# Side-chain replacements in a minibinder against RuvC

The target is the crossover junction endodeoxyribonuclease RuvC from the Parcubacteria group.

Target sequence: MRYLGIDPGTTLVGYGVLDKQKNALSLVSYGCLDLPKTKKQNERLFYIKKRLKELLEKYRPDFVSMEKIFFQKNAKTVIEVAQAQGVIIAECESLGLPVCMFTPLEVKVAATGYGRAEKKQVQQMVKMILKMAEIPRPDDAADALALAICLAQTSMSLKK

Starting binder sequence: MTVKEKILDYLRDQLQIKKNHKMFAEFDLEVVREKRGEYSEEEFKEEMEEYRGLADANANAIAFLERLIKEVEAL

Folding the sequences together gives this model.
Amino acid sequence: MRYLGIDPGTTLVGYGVLDKQKNALSLVSYGCLDLPKTKKQNERLFYIKKRLKELLEKYRPDFVSMEKIFFQKNAKTVIEVAQAQGVIIAECESLGLPVCMFTPLEVKVAATGYGRAEKKQVQQMVKMILKMAEIPRPDDAADALALAICLAQTSMSLKK
Amino acid sequence: MTVKEKILDYLRDQLQIKKNHKMFAEFDLEVVREKRGEYSEEEFKEEMEEYRGLADANANAIAFLERLIKEVEAL
Repeated sequence: MRYLGIDPGTTLVGYGVLDKQKNALSLVSYGCLDLPKTKKQNERLFYIKKRLKELLEKYRPDFVSMEKIFFQKNAKTVIEVAQAQGVIIAECESLGLPVCMFTPLEVKVAATGYGRAEKKQVQQMVKMILKMAEIPRPDDAADALALAICLAQTSMSLKK
Repeated sequence: MTVKEKILDYLRDQLQIKKNHKMFAEFDLEVVREKRGEYSEEEFKEEMEEYRGLADANANAIAFLERLIKEVEAL
């Protein structure tokens, strides 16, 4: 089974691709979508859709994960992230791909077993689980890998 | 897959998750030891006890899951 995590930030959109065979996770790819520099959110959303389609065609994941919208101090940031999430959900739906949403707490517990883990502890766990030489960068890509790990560790019998 | 095989796959997944969590708690113990000079004596004891407790809890869960897997395999 192949799992895709996507973490749309205000600037970058992180992605992480994992394979699960039996009970072992392996890294396939990670990074950020190649988006043009632009001040127009509508243009940014168009390129998110375009690059996501290319990513989905290349890796052909079985399942997709994203983070649930979390209350933040900056209302503009929340709106822009939600718009990007909406584009991602709609594209996945058009391809019949299930999108699973996780809270920050669910991701922390899945990665570390400890709900009070700091973000850097979660990123360290991503490195250790996937046997990486270094903590993945940038943060958006590391967070996307954590979402993919969370999804891969979720029982699929409970999802259907 | 049979019901038995589905149960075993689930238990083996949980076992691997607990192994990863134990590994992480042990890593955090080493970080605390390496940063000993950043703690008071009391702070150091508290940090070591917390991560040691997490490592022990995961070790106990591993032992339980290993026993349970063997019992299910024998059915």

Every structure and every verdict on binding here comes from computation, not measurement.

## Q16V

In models of the complex, the Q16V mutant binds far more favorably than the starting design. The starting binder cannot be placed reliably on the target, so there are no old contacts to compare. The new valine, in the binder's first helix, only grazes target N23, too little to explain so large a gain. A compact nonpolar side chain may help the helix settle against the target in a way that flexible, polar glutamine does not. This mutant becomes the working design.

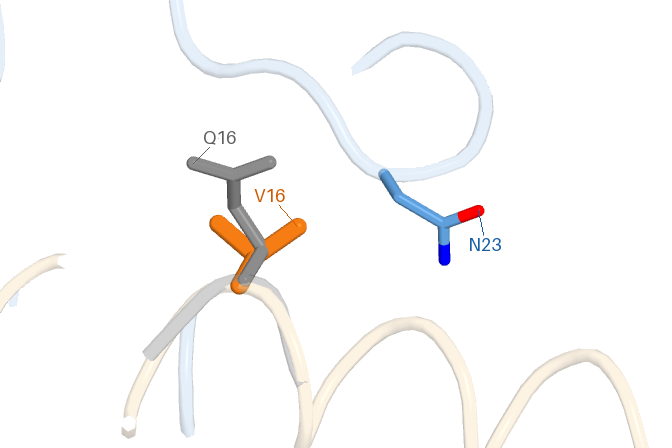
Q16V beside target N23, with the old side chain in gray, the new one in orange and the target in blue. Dashes in these pictures mark polar contacts in a single prediction; a bond that most other predictions lack is treated as absent in the text.

## F24Y

F24Y is predicted to be a strongly affinity-reducing replacement. Binder F24, in the first helix, nestles against target T112, Y114, Q121 and M125. Tyrosine keeps these neighbors and adds a hydrogen bond to Q121. The site probably suits a plain aromatic ring, since burying a hydroxyl can cost more in crowding and lost hydration than a hydrogen bond repays. F24 stays.

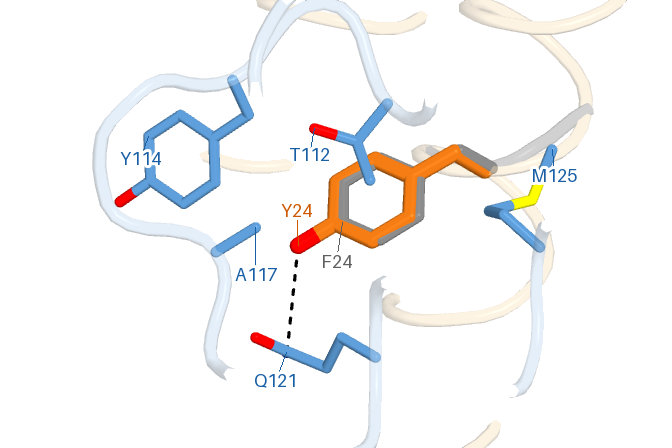
F24Y among target T112, Y114, A117, Q121 and M125.

## A25G and E50T

Consider A25G with E50T, a pair that improves predicted binding. Position 25, in the first helix, makes no lasting target contact as alanine or glycine. In the second helix, binder E50 lies against target Y114, hydrogen-bonds to it and forms a salt bridge with target R116. Threonine retains only the packing against Y114.

The polar links evidently can be spared, perhaps because they barely repay the cost of immobilizing and desolvating a glutamate. Neither replacement is tested alone, so neither can take the credit. Both enter the working design.

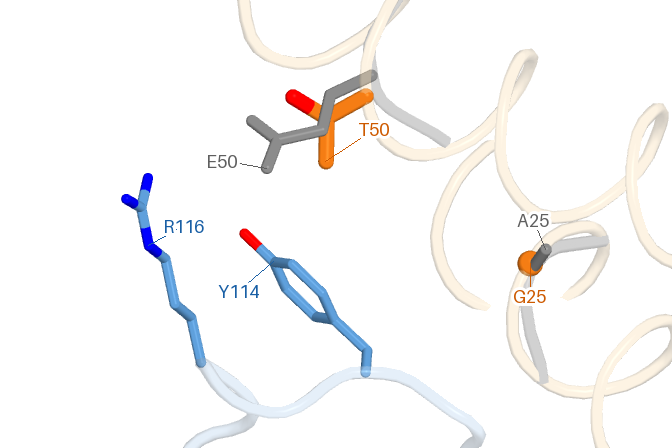
E50T and A25G, with target Y114 and R116.

## Y10S and I17M

Y10S with I17M, compared with the working design, is predicted to reduce affinity. Both lie in the first helix. Binder Y10 rests against target M156, S157 and L158, and the much smaller serine loses those contacts, while methionine at 17 meets target Q153 just as isoleucine does. Loss of the aromatic surface is the likelier cause, although the pair does not isolate it. Neither is kept.

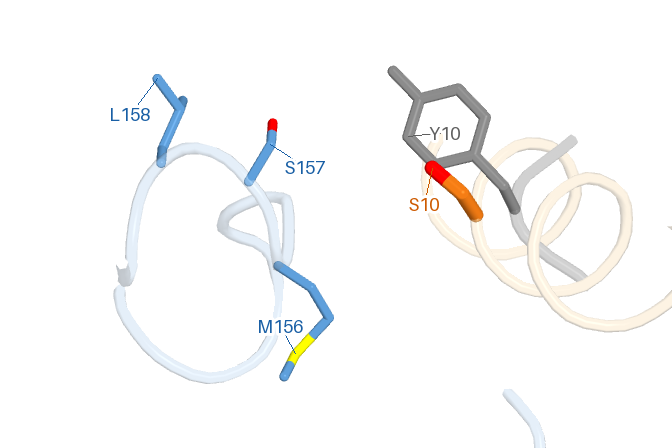
Y10S beside target M156, S157 and L158.

## D28N

In the modelled complex, the D28N mutant binds more favorably than the working design. Aspartate and asparagine at this first-helix position both hydrogen-bond to target Q121, so the contacts alone do not explain the gain. A neutral amide may be the cheaper partner for an uncharged glutamine, because it sheds water more readily than a carboxylate. D28N is carried forward.

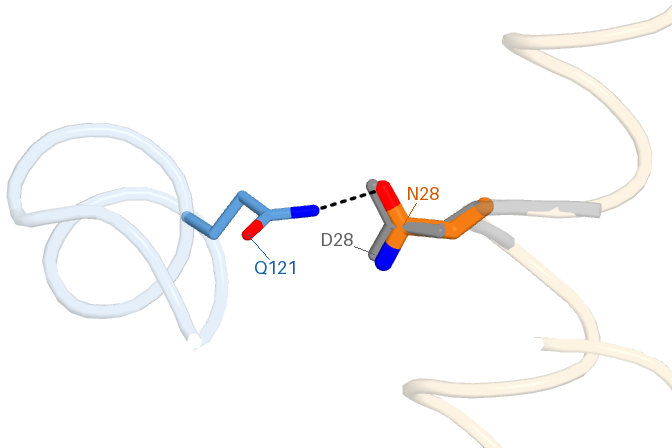
D28N beside target Q121.

## I17V

I17V is computed to be an affinity-neutral replacement. Valine is a methylene smaller than isoleucine but shares its branched, nonpolar character, and it still reaches target Q153 from the first helix. The extra carbon seems to add little. The working design keeps I17.

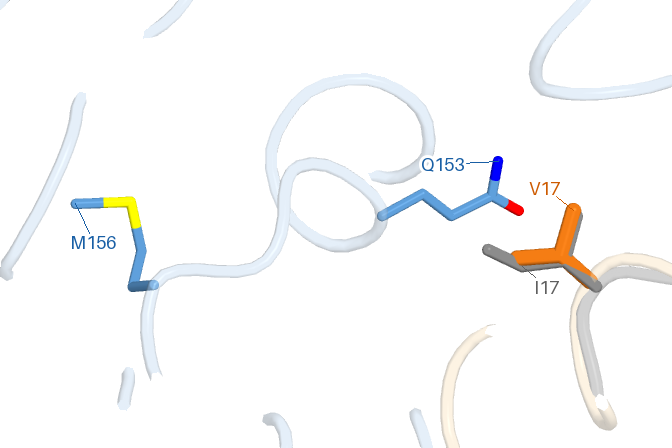
I17V with target Q153 and M156.

## L68M

Consider L68M, which tends to leave predicted binding alone. Neither leucine nor methionine at this second-helix position engages the target. Elsewhere, binder R12 comes to rest against target N23, with no evident benefit. The replacement is not adopted.

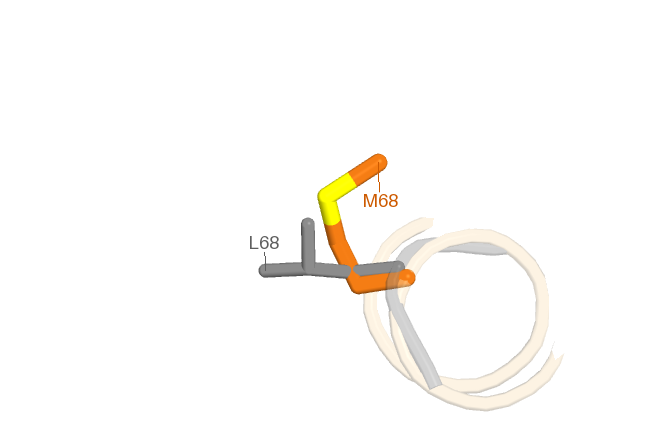
L68M, with no target residue near enough to be drawn.

## D9Y and E42K

D9Y with E42K is predicted to preserve affinity. Binder D9, in the first helix, holds target N23 through a backbone hydrogen bond and a further hydrogen bond. Tyrosine keeps the backbone bond and trades the other for packing against N23, possibly an even exchange. Position 42, in the second helix, stays clear of the target with either charge. The working design is unchanged.

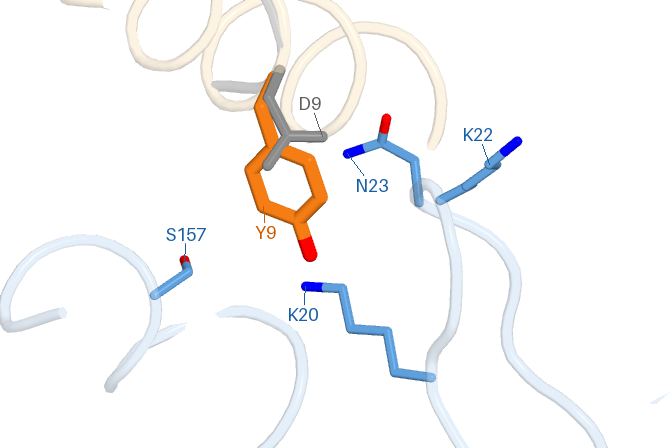
D9Y with target K20, K22, N23 and S157.

## K6S

In the models, the K6S mutant binds about as favorably as the working design. Neither the long, charged lysine nor the short serine holds a target contact from this site early in the first helix, which probably accounts for the indifference. K6 stays.

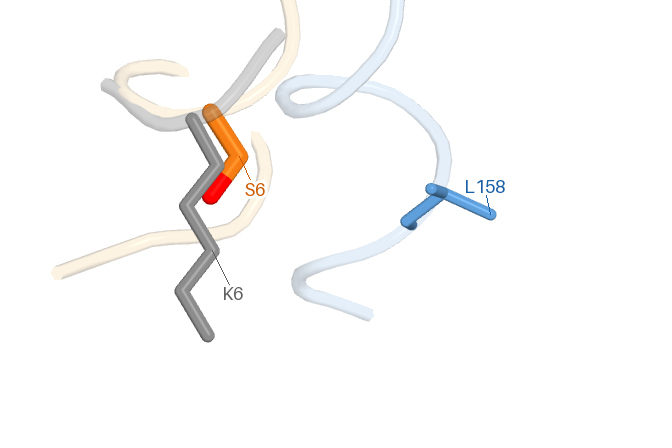
K6S with target L158.

## R12N

For the binder in its computed complex, R12N is an affinity-neutral change. Arginine in this first-helix position only brushes target N23, whereas asparagine sits more fully against it. Closer contact with this loop residue appears to be worth little, and R12 is retained.

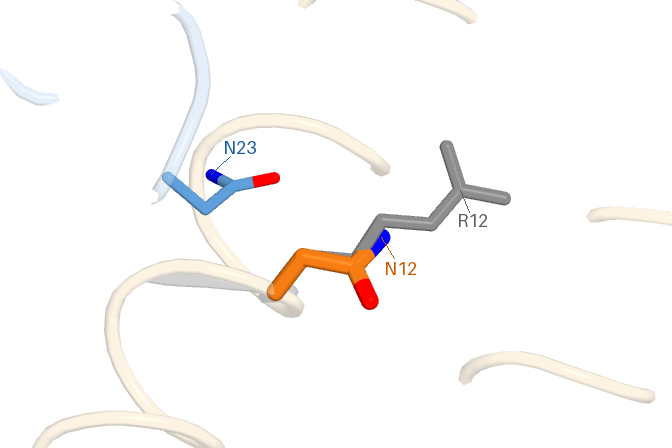
R12N beside target N23.

## T50V

Consider T50V, which leaves modelled binding about where it is. Threonine and valine have nearly the same shape, and both lean on target Y114 from the second helix. Since a methyl can stand in for the hydroxyl, the contact probably depends on shape more than polarity. The working design keeps T50.

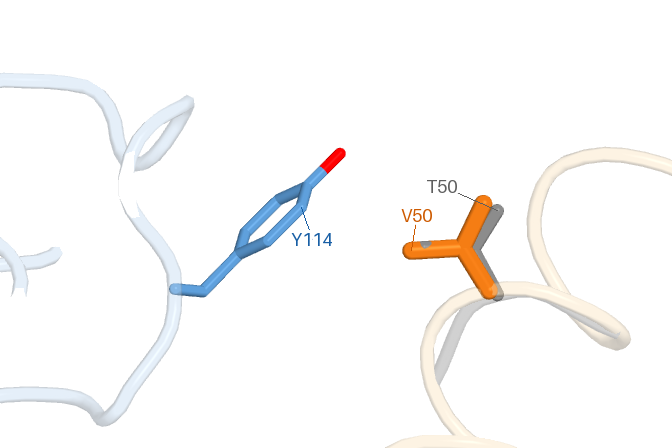
T50V beside target Y114.

## Y51T

Y51T, compared with the working design, is predicted to reduce affinity sharply. Binder Y51, in the second helix, lies against target Y114 and hydrogen-bonds to target Q121. Threonine does neither, and the neighboring binder T50 also loses its contact with Y114. Although threonine has a hydroxyl, it lacks the reach and broad ring that seem to hold this part of the helix on the target. Y51 stays.

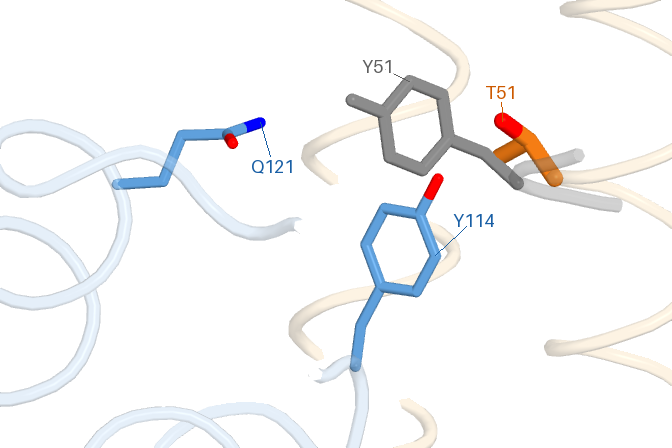
Y51T with target Y114 and Q121.

## D9N

In the predicted complex, the D9N mutant binds about as well as the working design. Asparagine reproduces the hydrogen bonding of aspartate to target N23, including the backbone bond. Removing a charge, which helps at binder position 28, brings no gain here, perhaps because this site remains better hydrated. D9 is retained.

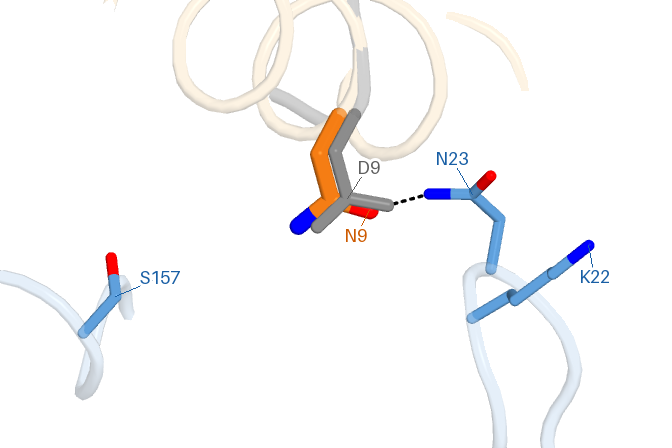
D9N with target K22, N23 and S157.

## K6Y

K6Y is expected to be an affinity-neutral replacement. Unlike lysine, tyrosine reaches target M156, and binder D9 also gains contact with that residue. Lysine, serine and tyrosine thus fare alike at position 6, which suggests that added contact at this end of the first helix contributes little. The replacement is not kept.

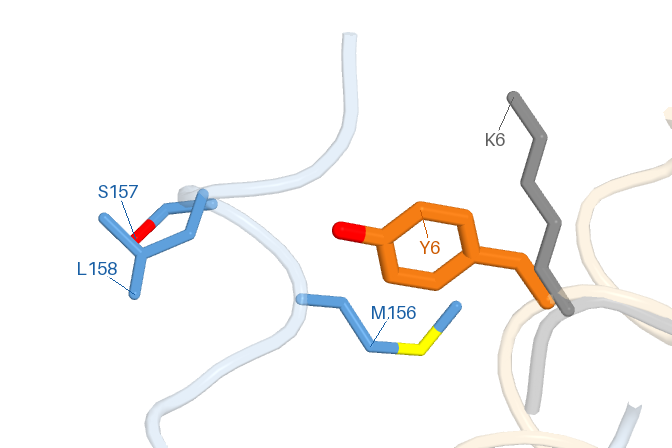
K6Y with target M156, S157 and L158.

## E38K

Consider E38K, which has little effect on computed binding. It reverses a charge at the far end of the first helix, where neither side chain meets the target. The site is presumably too remote for its charge to matter, and E38 stays.

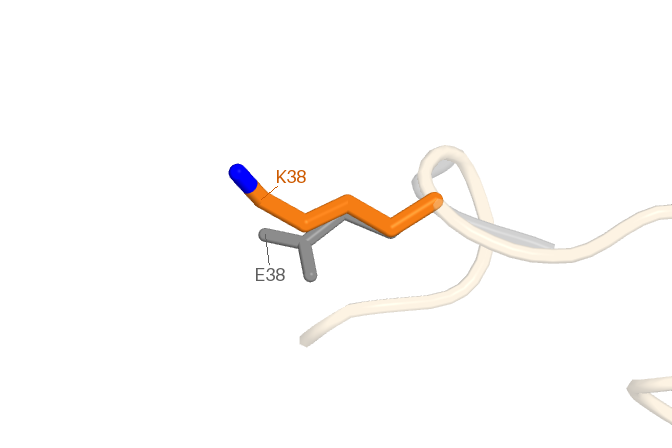
E38K, with no target residue close enough to show.

## D9E

D9E is predicted to preserve the affinity of the working design. The longer glutamate keeps the backbone hydrogen bond to target N23 but loses the other one that aspartate makes. Every residue tried at binder position 9 keeps the backbone bond, which may be why the side chain matters so little. D9 remains.

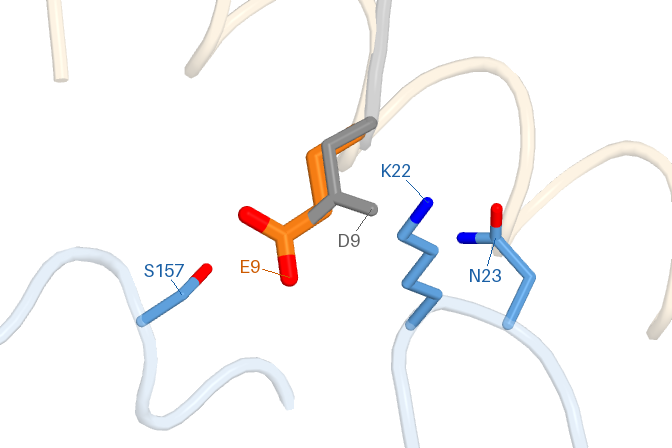
D9E with target K22, N23 and S157.

## Y51L

In models of the complex, the Y51L mutant binds far less favorably than the working design. Leucine loses both the packing against target Y114 and the hydrogen bond to target Q121. It is nonpolar and well suited to a helix, yet it serves no better as a substitute than threonine. The position appears to need the length and flat ring of tyrosine, perhaps with its hydroxyl, though these mutants do not separate the two contributions. Y51 is retained.

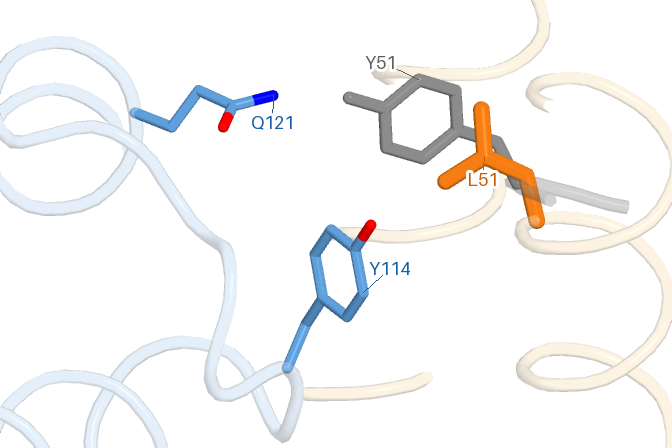
Y51L with target Y114 and Q121.

## The final design

The best design overall carries Q16V, A25G, D28N and E50T. It is predicted to bind far better than the starting design, and its interface is modelled with confidence.

Final binder sequence: MTVKEKILDYLRDQLVIKKNHKMFGEFNLEVVREKRGEYSEEEFKEEMETYRGLADANANAIAFLERLIKEVEAL

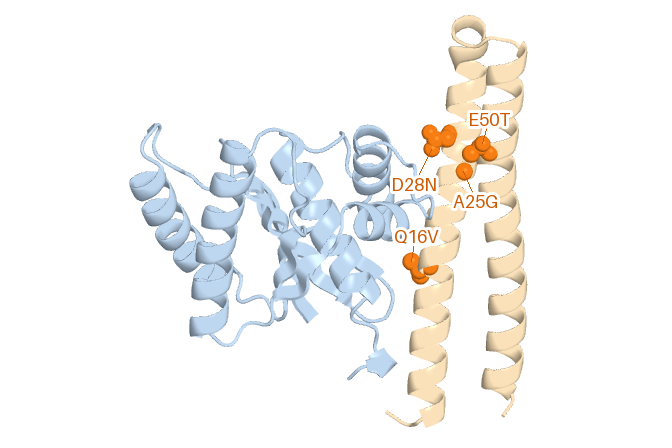
The whole final complex, with the target in pale blue, the binder in pale orange and the side chains that differ from the start as orange spheres.

## What this target wants from a binder

The predictions favor an aromatic center around target Y114 and Q121. Binder position 24 does best with phenylalanine, which also meets target T112 and M125, and position 51 with tyrosine, which combines packing and a hydrogen bond. Beside them, neutral asparagine is preferred to aspartate at 28, and a small branched residue, threonine or valine, suffices at 50. Valine is strongly favored over glutamine at 16, although it makes little direct contact.

The first helix supplies the rest of the modelled interface. Binder Y10 lies against target M156 and is probably worth keeping, while isoleucine or valine at 17 serves against target Q153. Binder D13 forms a salt bridge with target K20, and binder H21 hydrogen-bonds to the backbone of target V109, A110 and G113. Binder N20, M23 and F27 cover the target's helical patch of Q124, M128 and I129. Positions 13, 20, 21, 23 and 27 are never varied, so their preferences remain untested.

The predictions disfavor adding a hydroxyl at 24, putting threonine or leucine at 51, and combining serine at 10 with methionine at 17. They are indifferent to the replacements tried at 6, 9, 12, 38, 42 and 68, even those that add contacts. Expected affinity seems to depend more on well-matched side chains at the center than on extra contact at the rim.